# Mutating an antibody Fv against ribosomal protein uL18

The target was large ribosomal subunit protein uL18: MKQTRTAARQSRHQRIRRKVKGTSDRPRLAVFRSHQHIYAQVIDDTRHHTLVAASSLEPELRQKLGKGSTCAASIAVGRLIAERAKAAGIERVVFDRGGNIYHGRVKALADAAREGGLDF

The starting Fv, numbered sequentially along each chain, was: VH: EVQLVQSGAEVKKPGESLKISCKGSGYSPEINLDGWVRQMPGKGLEWMGLIQIELSPAEYSPSFQGQVTISADKSITTAYLQWSSLKASDTAMYYCARMTKGGTPRYDSWGQGTLVTVSS VL: DIVMTQTPLSSPVTLGQPASISCRSSQSLLDEDGDTVLSWLQQRPGQPPRLLIYEASNRASGVPDRFSGSGAGTDFTLKISRVEAEDVGVYYCMQGKQAPTTFGGGTKVEIK

This is the structural model for those sequences.
């Protein structure tokens, strides 16, 4: 018997909250949405330390995009986080995707980060 | 579990400045997004804005843009709400709240509130 | 801005009887990711708000199963199947789909 869409979504959210950690060798790429912006962060969980970050709130992205809650903004943030990670010597990450399924703005950011050279 | 502890009640006169605080506890290596919500006496809730403590700058409701300053001190995991010149109409309860670290934008932890009274 | 309209303004209820609170949004709360970004908050007298329901129908941690949420699009309902004394307070719906985040005007649940 297949689960309903609501039950499946609940299961994904619970799974995500319990398990993804990064290390110094393979830090965690985390993605967060606010009411109007998308944020990306590469984290060394062993040191409680953010190595690089990017968001749609940054002036140069804000000027270019207008709105921070779109797939276009997510792509821009994905490109920027990949650029910054590579400049910091980070090539491999573990992605904290909020579920087992890529879709929407989270997928757009992740795909752009991969195209920008992050391996995950 | 995150606990948000706000600074104590304030009694001020019109024209005075004020900075109130919201200090988070509990461990999180992830982005910490803290919002501020106003509740005027006998009234409902109004979202004022949000800050990512680690990375600034703040997001503001258009109704509060230019009226308050939202800021943070990452080293002590504290968010601030600040007025340069208080008005009697600023008399209200002010809550801070922490955005959930995954899934949809929502506030799952709330501070105890800071009552601000502005009168001659 | 997304306008959130709650009814009723006040819901006096006999202990043990159900209560039902409606919230209507001025536009769909379904986001690009397929999530319905509607929350319900409880504010007991003299206390800060507390998250009860998120994504229209999911109970937050520690919330009793007598609270249930339903709805989609623009029409949402919070139900309390058997009201208890501790359920007295004001209930707010909140949309998180777009900034500025906005709240309904509140519904006071009280024991008659």
């Amino acid at each position: 018997m297949k689960q309903t869409r609501t039950a499946a979504r609940q299961s994904r959210h619970q799974r995500i909250r319990r398990k993804v950690k990064g290390t110094s060798d393979r830090p965690r790429l985390a993605v967060f949405r606010s009411h109007q912006h998308i944020y990306a962060q590469v984290i060394d969980d062993t040191r409680h330390h953010t190595l690089v970050a990017a968001s749609s709130l940054e002036p140069e992205l804000r000027q270019k995009l207008g709105k921070g809650s779109t797939c276009a903004a997510s792509i821009a943030v994905g490109r920027l986080i990949a650029e910054r990670a590579k400049a910091a010597g980070i090539e491999r990450v573990v992605f904290d995707r909020g579920g087992n399924i890529y879709h929407g703005r989270v997928k757009a950011l992740a795909d752009a980060a991969r195209e920008g050279g992050l391996d995950f | 579990e995150v606990q948000l502890v706000q600074s104590g009640a304030e009694v001020k006169k019109p024209g005075e400045s004020l900075k109130i605080s919201c200090k988070g506890s509990g461990y999180s290596p992830e982005i910490n997004l803290d919002g501020w919500v106003r509740q005027m006496p006998g009234k409902g809730l109004e979202w004022m804005g949000l800050i990512q403590i680690e990375l600034s700058p703040a997001e503001y409701s258009p109704s509060f843009q230019g009226q308050v300053t939202i800021s943070a001190d990452k080293s002590i995991t504290t968010a601030y709400l600040q007025w340069s010149s208080l008005k009697a109409s600023d008399t209200a309860m002010y809550y801070c709240a922490r955005m959930t670290k995954g899934g949809t934008p929502r506030y799952d932890s709330w501070g105890q509130g800071t009552l601000v009274t502005v009168s001659s | 801005d997304i306008v959130m309209t709650q009814t009723p303004l006040s819901s006096p209820v006999t202990l043990g009887q159900p209560a039902s609170i409606s919230c209507r949004s001025s536009q769909s709360l379904l986001d690009e990711d397929g999530d319905t970004v509607l929350s319900w908050l409880q504010q007991r007298p003299g206390q800060p708000p507390r998250l009860l329901i998120y994504e229209a129908s999911n109970r937050a941690s520690g919330v009793p199963d007598r609270f249930s949420g339903s709805g989609a699009g623009t029409d949402f309902t919070l139900k309390i199947s058997r009201v208890e004394a501790e359920d007295v307070g004001v209930y707010y719906c909140m949309q998180g789909k777009q900034a500025p985040t906005t709240f309904g005007g509140g519904t006071k649940v009280e024991i008659k």

All structures and binding effects described here were predicted by computation, and none was measured.

## Light K97V

Light K97, in CDR-L3, only grazed target H35. Changing it to valine made no appreciable difference to the calculation, so the starting design remained the current lead. Valine stayed just as marginal to H35, although light E32 picked up a contact with target T70. The lysine's charge seemed to contribute little.

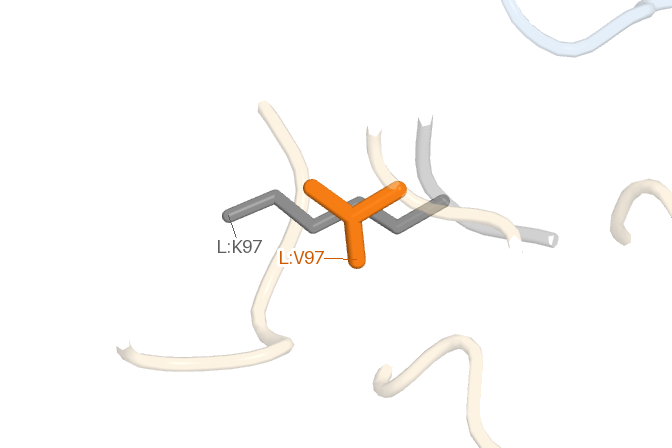
Light K97V, with the old side chain gray and the new one orange; target residues, blue in other close-ups, were too distant to draw. Dashes in these pictures mark polar contacts in a single prediction; the text goes by what most predictions agree on, which may be fewer bonds.

## Light A99S

Light A99 in CDR-L3 rested against target Q36, and this variant gave it a hydroxyl group. The calculation was indifferent. Serine kept the contact and hydrogen-bonded to Q36, while elsewhere heavy P29 gained contacts and heavy L55 left target A53. An added hydrogen bond may only repay the cost of shedding water.

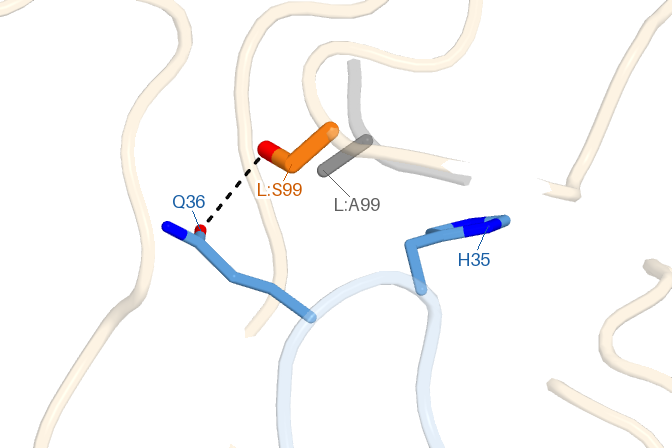
Light A99S beside target H35 and Q36.

## Heavy M99Y and light D33T

Heavy M99 in CDR-H3 lay against target S34 and H35. Light D33 in CDR-L1 formed salt bridges with target R33 and R105, along with backbone-mediated hydrogen bonds to H103 and R105. Replacing them with tyrosine and threonine was strongly disfavored, and no reliable pose emerged. Lost charge pairing or crowding by the ring could have been responsible.

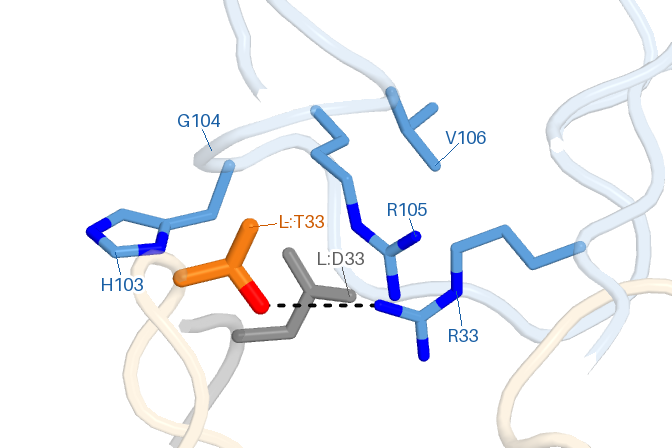
Light D33T near target R33, H103 and R105.

## Heavy E30Q and light D33P

Heavy E30 in CDR-H1, which paired with target R28 and touched F32, became glutamine. Light D33, the partner of target R33 and R105, became proline. The calculation disfavored this variant and could not place it with confidence. Removing acids that faced arginines was a plausible cause, although proline might also have distorted CDR-L1.

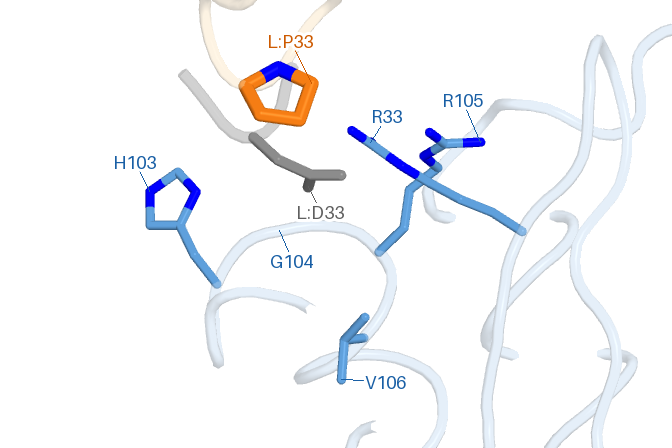
Light D33P with target R33 and the stretch from H103 to V106.

## Heavy E59M

Heavy E59 in CDR-H2 hydrogen-bonded to target S34 and Y39 and leaned on H37. Methionine here was disfavored, leaving the binding mode uncertain. It has a similar reach to glutamate but no carboxylate, which suggested that the starting interface relied on a polar group at this spot.

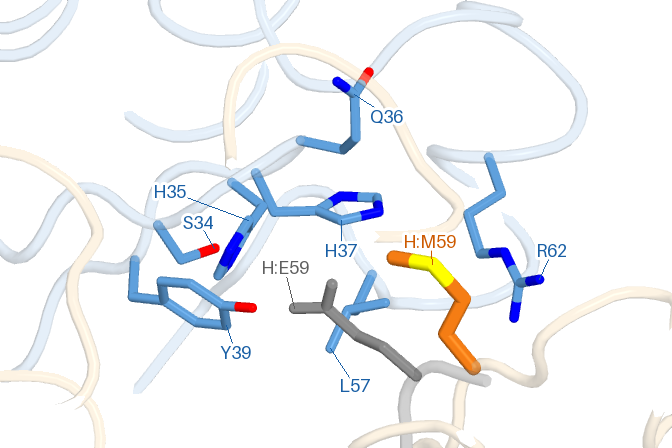
Heavy E59M among target S34, H37, Y39 and L57.

## Heavy I31L and heavy L50I

Heavy I31 in CDR-H1 contacted target F32 and Q41, while heavy L50 in CDR-H2 merely brushed target S34 and H35. Exchanging each for its isomer was neither favored nor disfavored. Heavy L31 kept the backbone hydrogen bond to Q41 and traded F32 for target Y39, and heavy I50 made no lasting contact. One aromatic neighbor may have served about as well as another.

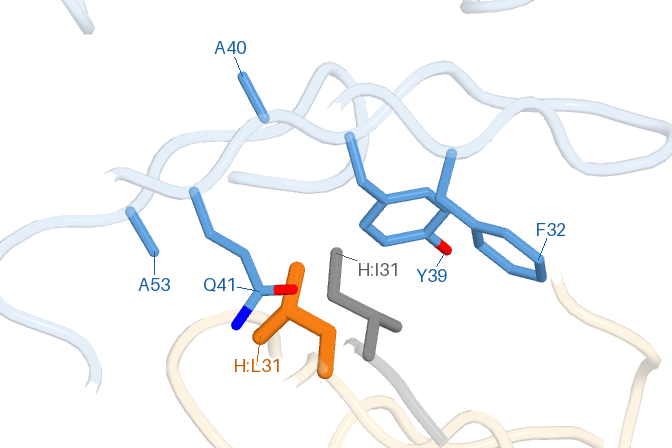
Heavy I31L near target F32, Y39 and Q41.

## Heavy M99L and heavy P105I

Both mutations fell in CDR-H3, where heavy M99 touched target S34 and H35 and heavy P105 touched S34. Together they were disfavored by the calculation. With no dependable pose, the cause stayed open, but the branched side chains may have altered how the loop fitted this stretch of the target.

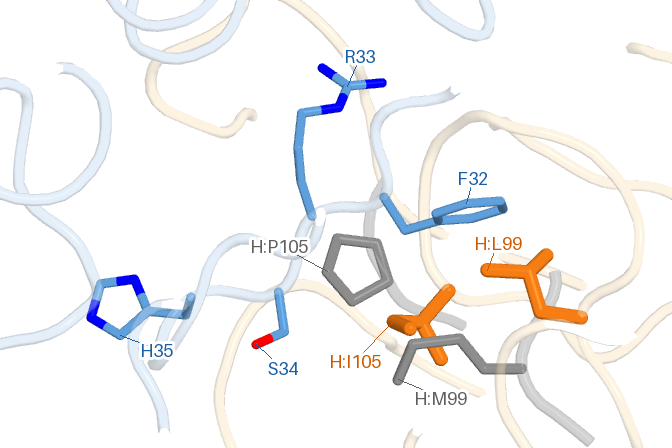
Heavy M99L and P105I beside target F32, R33, S34 and H35.

## Heavy Q52F and light E32S

Heavy Q52 in CDR-H2 hardly reached target Y39, and light E32 in CDR-L1 skimmed target S69, T70, C71 and R105. The calculation favored the move to phenylalanine and serine, and this variant became the current lead.

Heavy F52 settled against target Y39, Q41, A53 and S55, whereas light S32 stayed peripheral. Heavy E54 and L55 gained contacts with target T50 and A54, respectively. Heavy E59 lost its hydrogen bonds, which were evidently dispensable in this arrangement. A ring covering underused strand surface was the likeliest explanation, though neither mutation was tested alone.

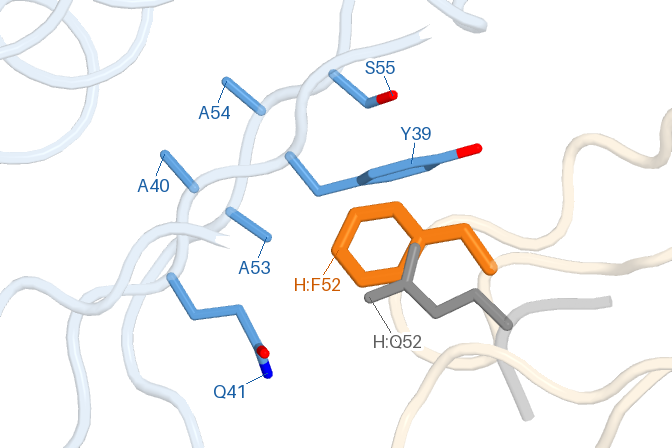
Heavy Q52F with target Y39, Q41, A53 and S55.

## Heavy E30D and heavy P105I

In the current lead, heavy E30 paired with target R28 but sat near the like charge of target D96, and heavy P105 touched target R33 and S34. Introducing aspartate and isoleucine left the prediction essentially unchanged, and neither was kept.

Heavy D30 bridged to target R17 and R28, still close to D96, and heavy I105 lay on target S34 and H35. Meanwhile light D31 lost its salt bridge to target R105, so gains and losses may have canceled.

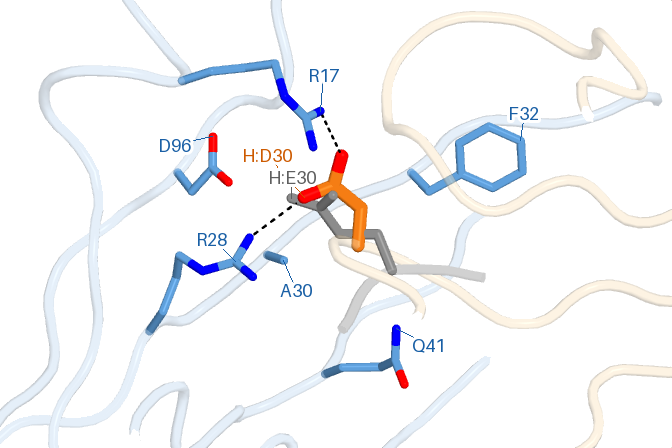
Heavy E30D among target R17, R28, Q41 and D96.

## Heavy K101V

Heavy K101 in CDR-H3 made only glancing contact with target F32. The calculation had no preference between lysine and valine, and the current lead stood. Valine engaged F32 no more closely, suggesting that a hydrophobic side chain offers little when it falls short of its partner.

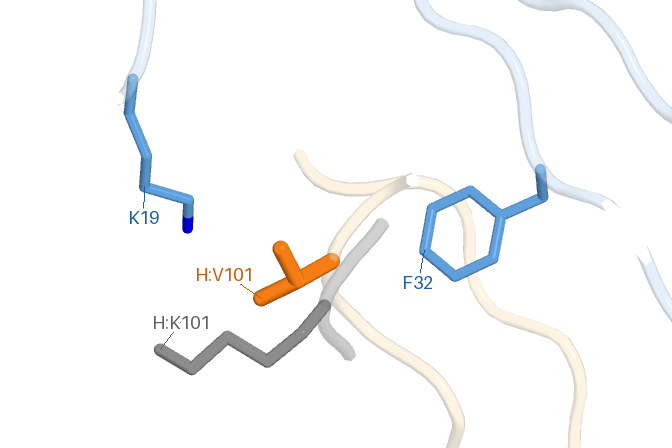
Heavy K101V near target K19 and F32.

## Heavy P105L

This variant changed only heavy P105, which rested on target R33 and S34. Leucine was disfavored. It touched target H35 instead, while heavy F52 gained target F32 and light N58 lost target H13. Isoleucine had kept the S34 contact when tolerated alongside heavy E30D, so the trouble may have been leucine's shape more than the loss of proline itself.

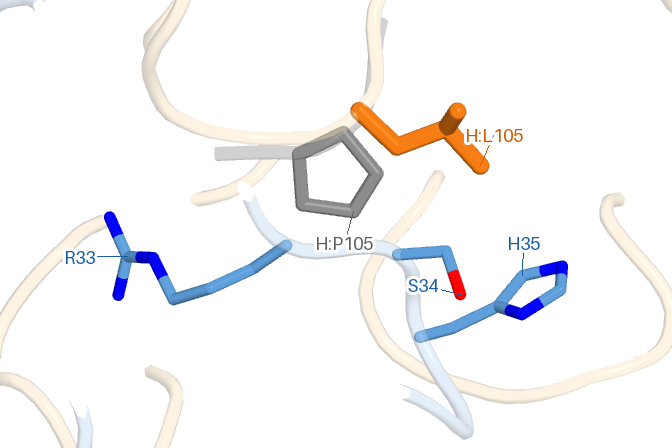
Heavy P105L beside target R33, S34 and H35.

## Heavy P57V

Heavy P57 in CDR-H2 sat against target L57. Valine at this position was favored by the calculation and was carried forward into the current lead. It held on to L57 and also reached target E58, although heavy E30 eased away from target R28 and light N58 from target H13. Valine probably covered this target loop better, or freed the backbone from proline's constraint.

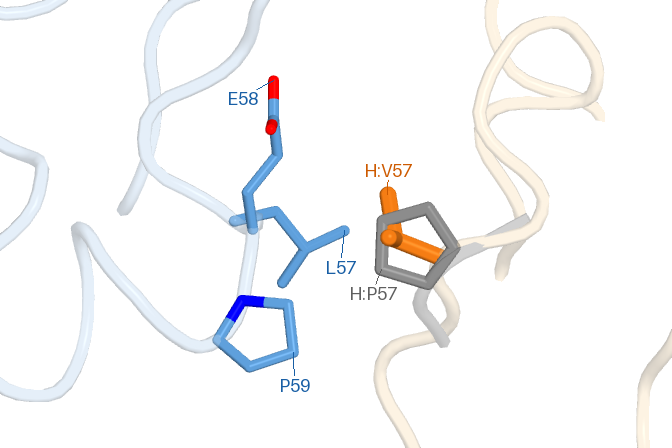
Heavy P57V with target L57, E58 and P59.

## Heavy E30D and light K97V

By now heavy E30 only skirted target R17 and R28, and light K97 remained at the fringe of target H35. With aspartate and valine, the variant came out level with the current lead and was set aside. Heavy D30 formed a salt bridge to R28 but approached target D96, so repulsion may have offset attraction. Light V97 stayed marginal, and heavy R106 moved away from the like charge of target R17.

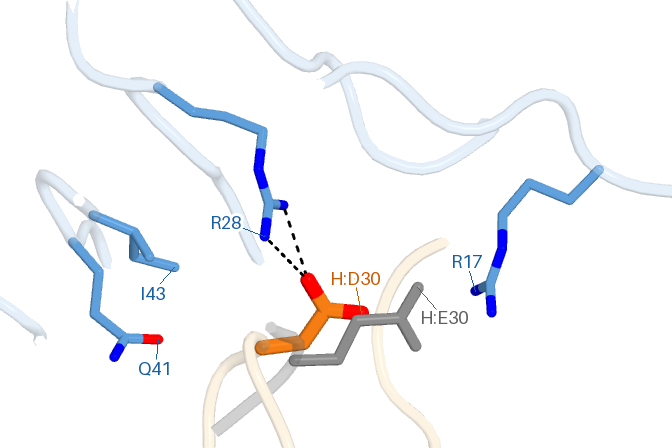
Heavy E30D near target R17, R28, Q41 and I43.

## Heavy F52R and heavy L55Y

Within CDR-H2, heavy F52 covered target Y39, Q41, A53 and S55, and heavy L55 lay on target A53, A54 and E58. The calculation heavily disfavored arginine and tyrosine in their place, and gave no trustworthy pose. Burying a charge, or forcing a larger ring into leucine's space, could each have spoiled this closely fitted patch.

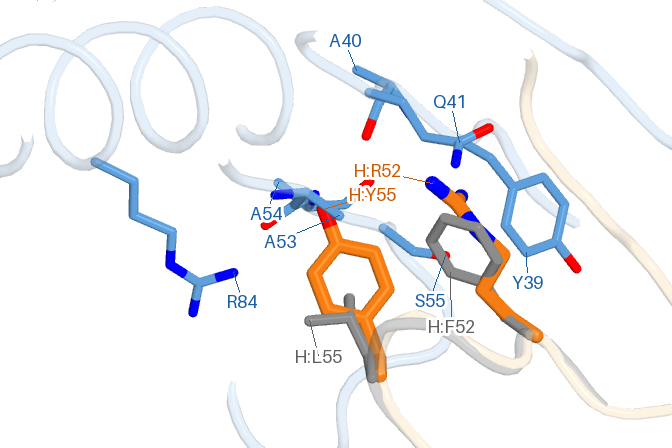
Heavy F52R and L55Y laid onto the earlier design's pose, near target Y39, Q41, A53, A54 and R84.

## Light K97S and light Q98N

These CDR-L3 neighbors were both at the edge of target H35, with light Q98 also grazing target Q36. Shortening them to serine and asparagine was favored, making this variant the current lead.

Both new residues still scarcely met H35, so their own contacts did not explain the gain. Elsewhere heavy P105 reached target F32, hinting at an indirect adjustment. Heavy R106 also left target R17, but that had happened before without net benefit.

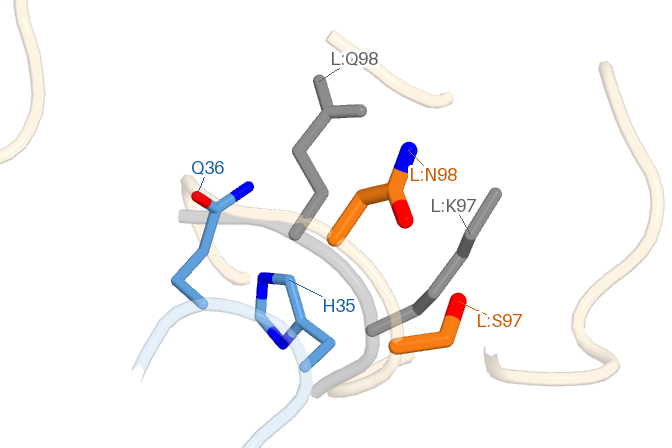
Light K97S and Q98N beside target H35 and Q36.

## Heavy I31M and heavy G103F

Heavy I31 nestled against target F32 and Y39, while heavy G103 in CDR-H3 lay loosely by target F32, R33 and G98. Methionine and phenylalanine together were disfavored by a wide margin.

Heavy M31 kept F32 but lost Y39, and the ring of heavy F103 found almost nothing to rest on. In CDR-H1, heavy Y27, P29 and E30 lost their hydrogen bonds to target D45, R28 and Q41, respectively. New contacts, including a heavy E30 salt bridge to R28, apparently did not compensate. Either mutation could have driven the rearrangement.

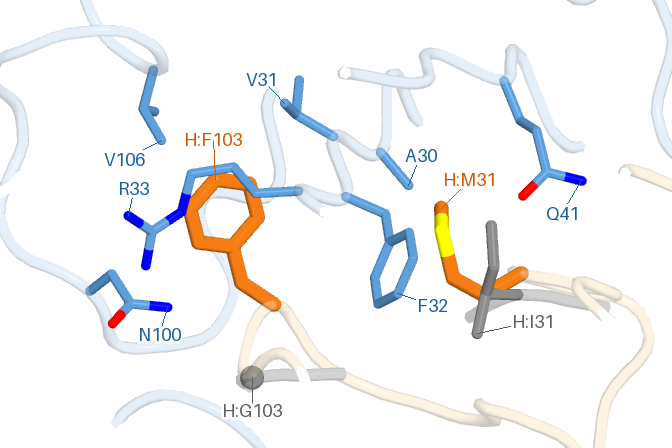
Heavy I31M and G103F with target F32, R33, Q41 and N100.

## Heavy E30D

Heavy E30 now engaged target Q41 through a backbone hydrogen bond. Tested on its own, aspartate was disfavored by the calculation. It exchanged that bond for a salt bridge to target R28, again close to target D96, and heavy P105 lost target F32. The bridge had brought no net gain in earlier variants, and here it seemed to come at the expense of more useful contacts.

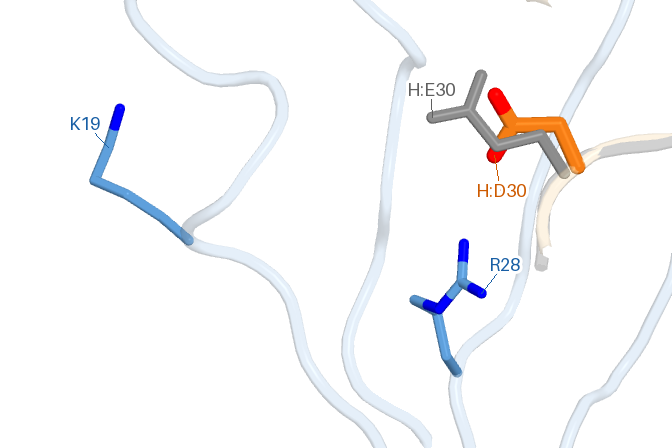
Heavy E30D near target K19 and R28.

## The resulting design

The best design combined heavy Q52F and P57V with light E32S, K97S and Q98N. The calculation strongly favored it over the start and modelled its interface with confidence.

Its sequence was: VH: EVQLVQSGAEVKKPGESLKISCKGSGYSPEINLDGWVRQMPGKGLEWMGLIFIELSVAEYSPSFQGQVTISADKSITTAYLQWSSLKASDTAMYYCARMTKGGTPRYDSWGQGTLVTVSS VL: DIVMTQTPLSSPVTLGQPASISCRSSQSLLDSDGDTVLSWLQQRPGQPPRLLIYEASNRASGVPDRFSGSGAGTDFTLKISRVEAEDVGVYYCMQGSNAPTTFGGGTKVEIK

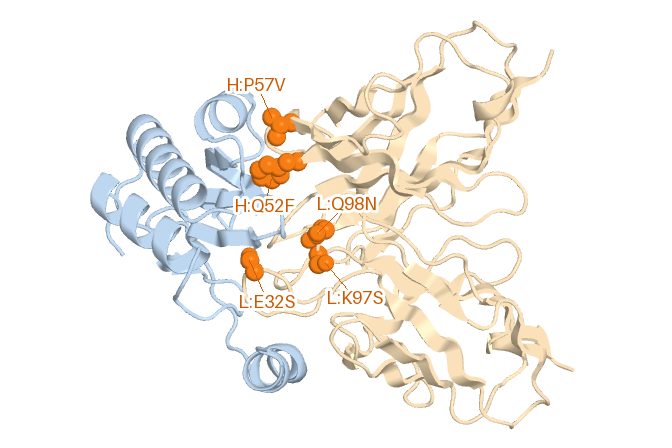
The final complex, with the target pale blue, the binder pale orange and the side chains that differ from the start as orange spheres.

## What the predictions favored against uL18

The predictions favored hydrophobic coverage from CDR-H2: an aromatic ring at heavy 52 over target Y39, Q41, A53 and S55, leucine at heavy 55 beside it, and valine at heavy 57 against target L57 and E58. Only the valine's benefit was isolated. Heavy I31, L33, M99 and P105 supplied further nonpolar contact around target F32.

The basic patch at target R33 and R105 was matched by acids at light 33 and 35. CDR-H1 was held by hydrogen bonds from heavy Y27, P29 and E30, and short polar residues at light 97 and 98 were favored as a pair near target H35.

The calculation argued against leucine at heavy 105, methionine at heavy 59 in the starting interface, and aspartate at heavy 30 in the final one. Paired mutations added less certain warnings: avoid removing the charge at light 33, placing a charge at heavy 52, or introducing bulky rings at heavy 55, 99 or 103.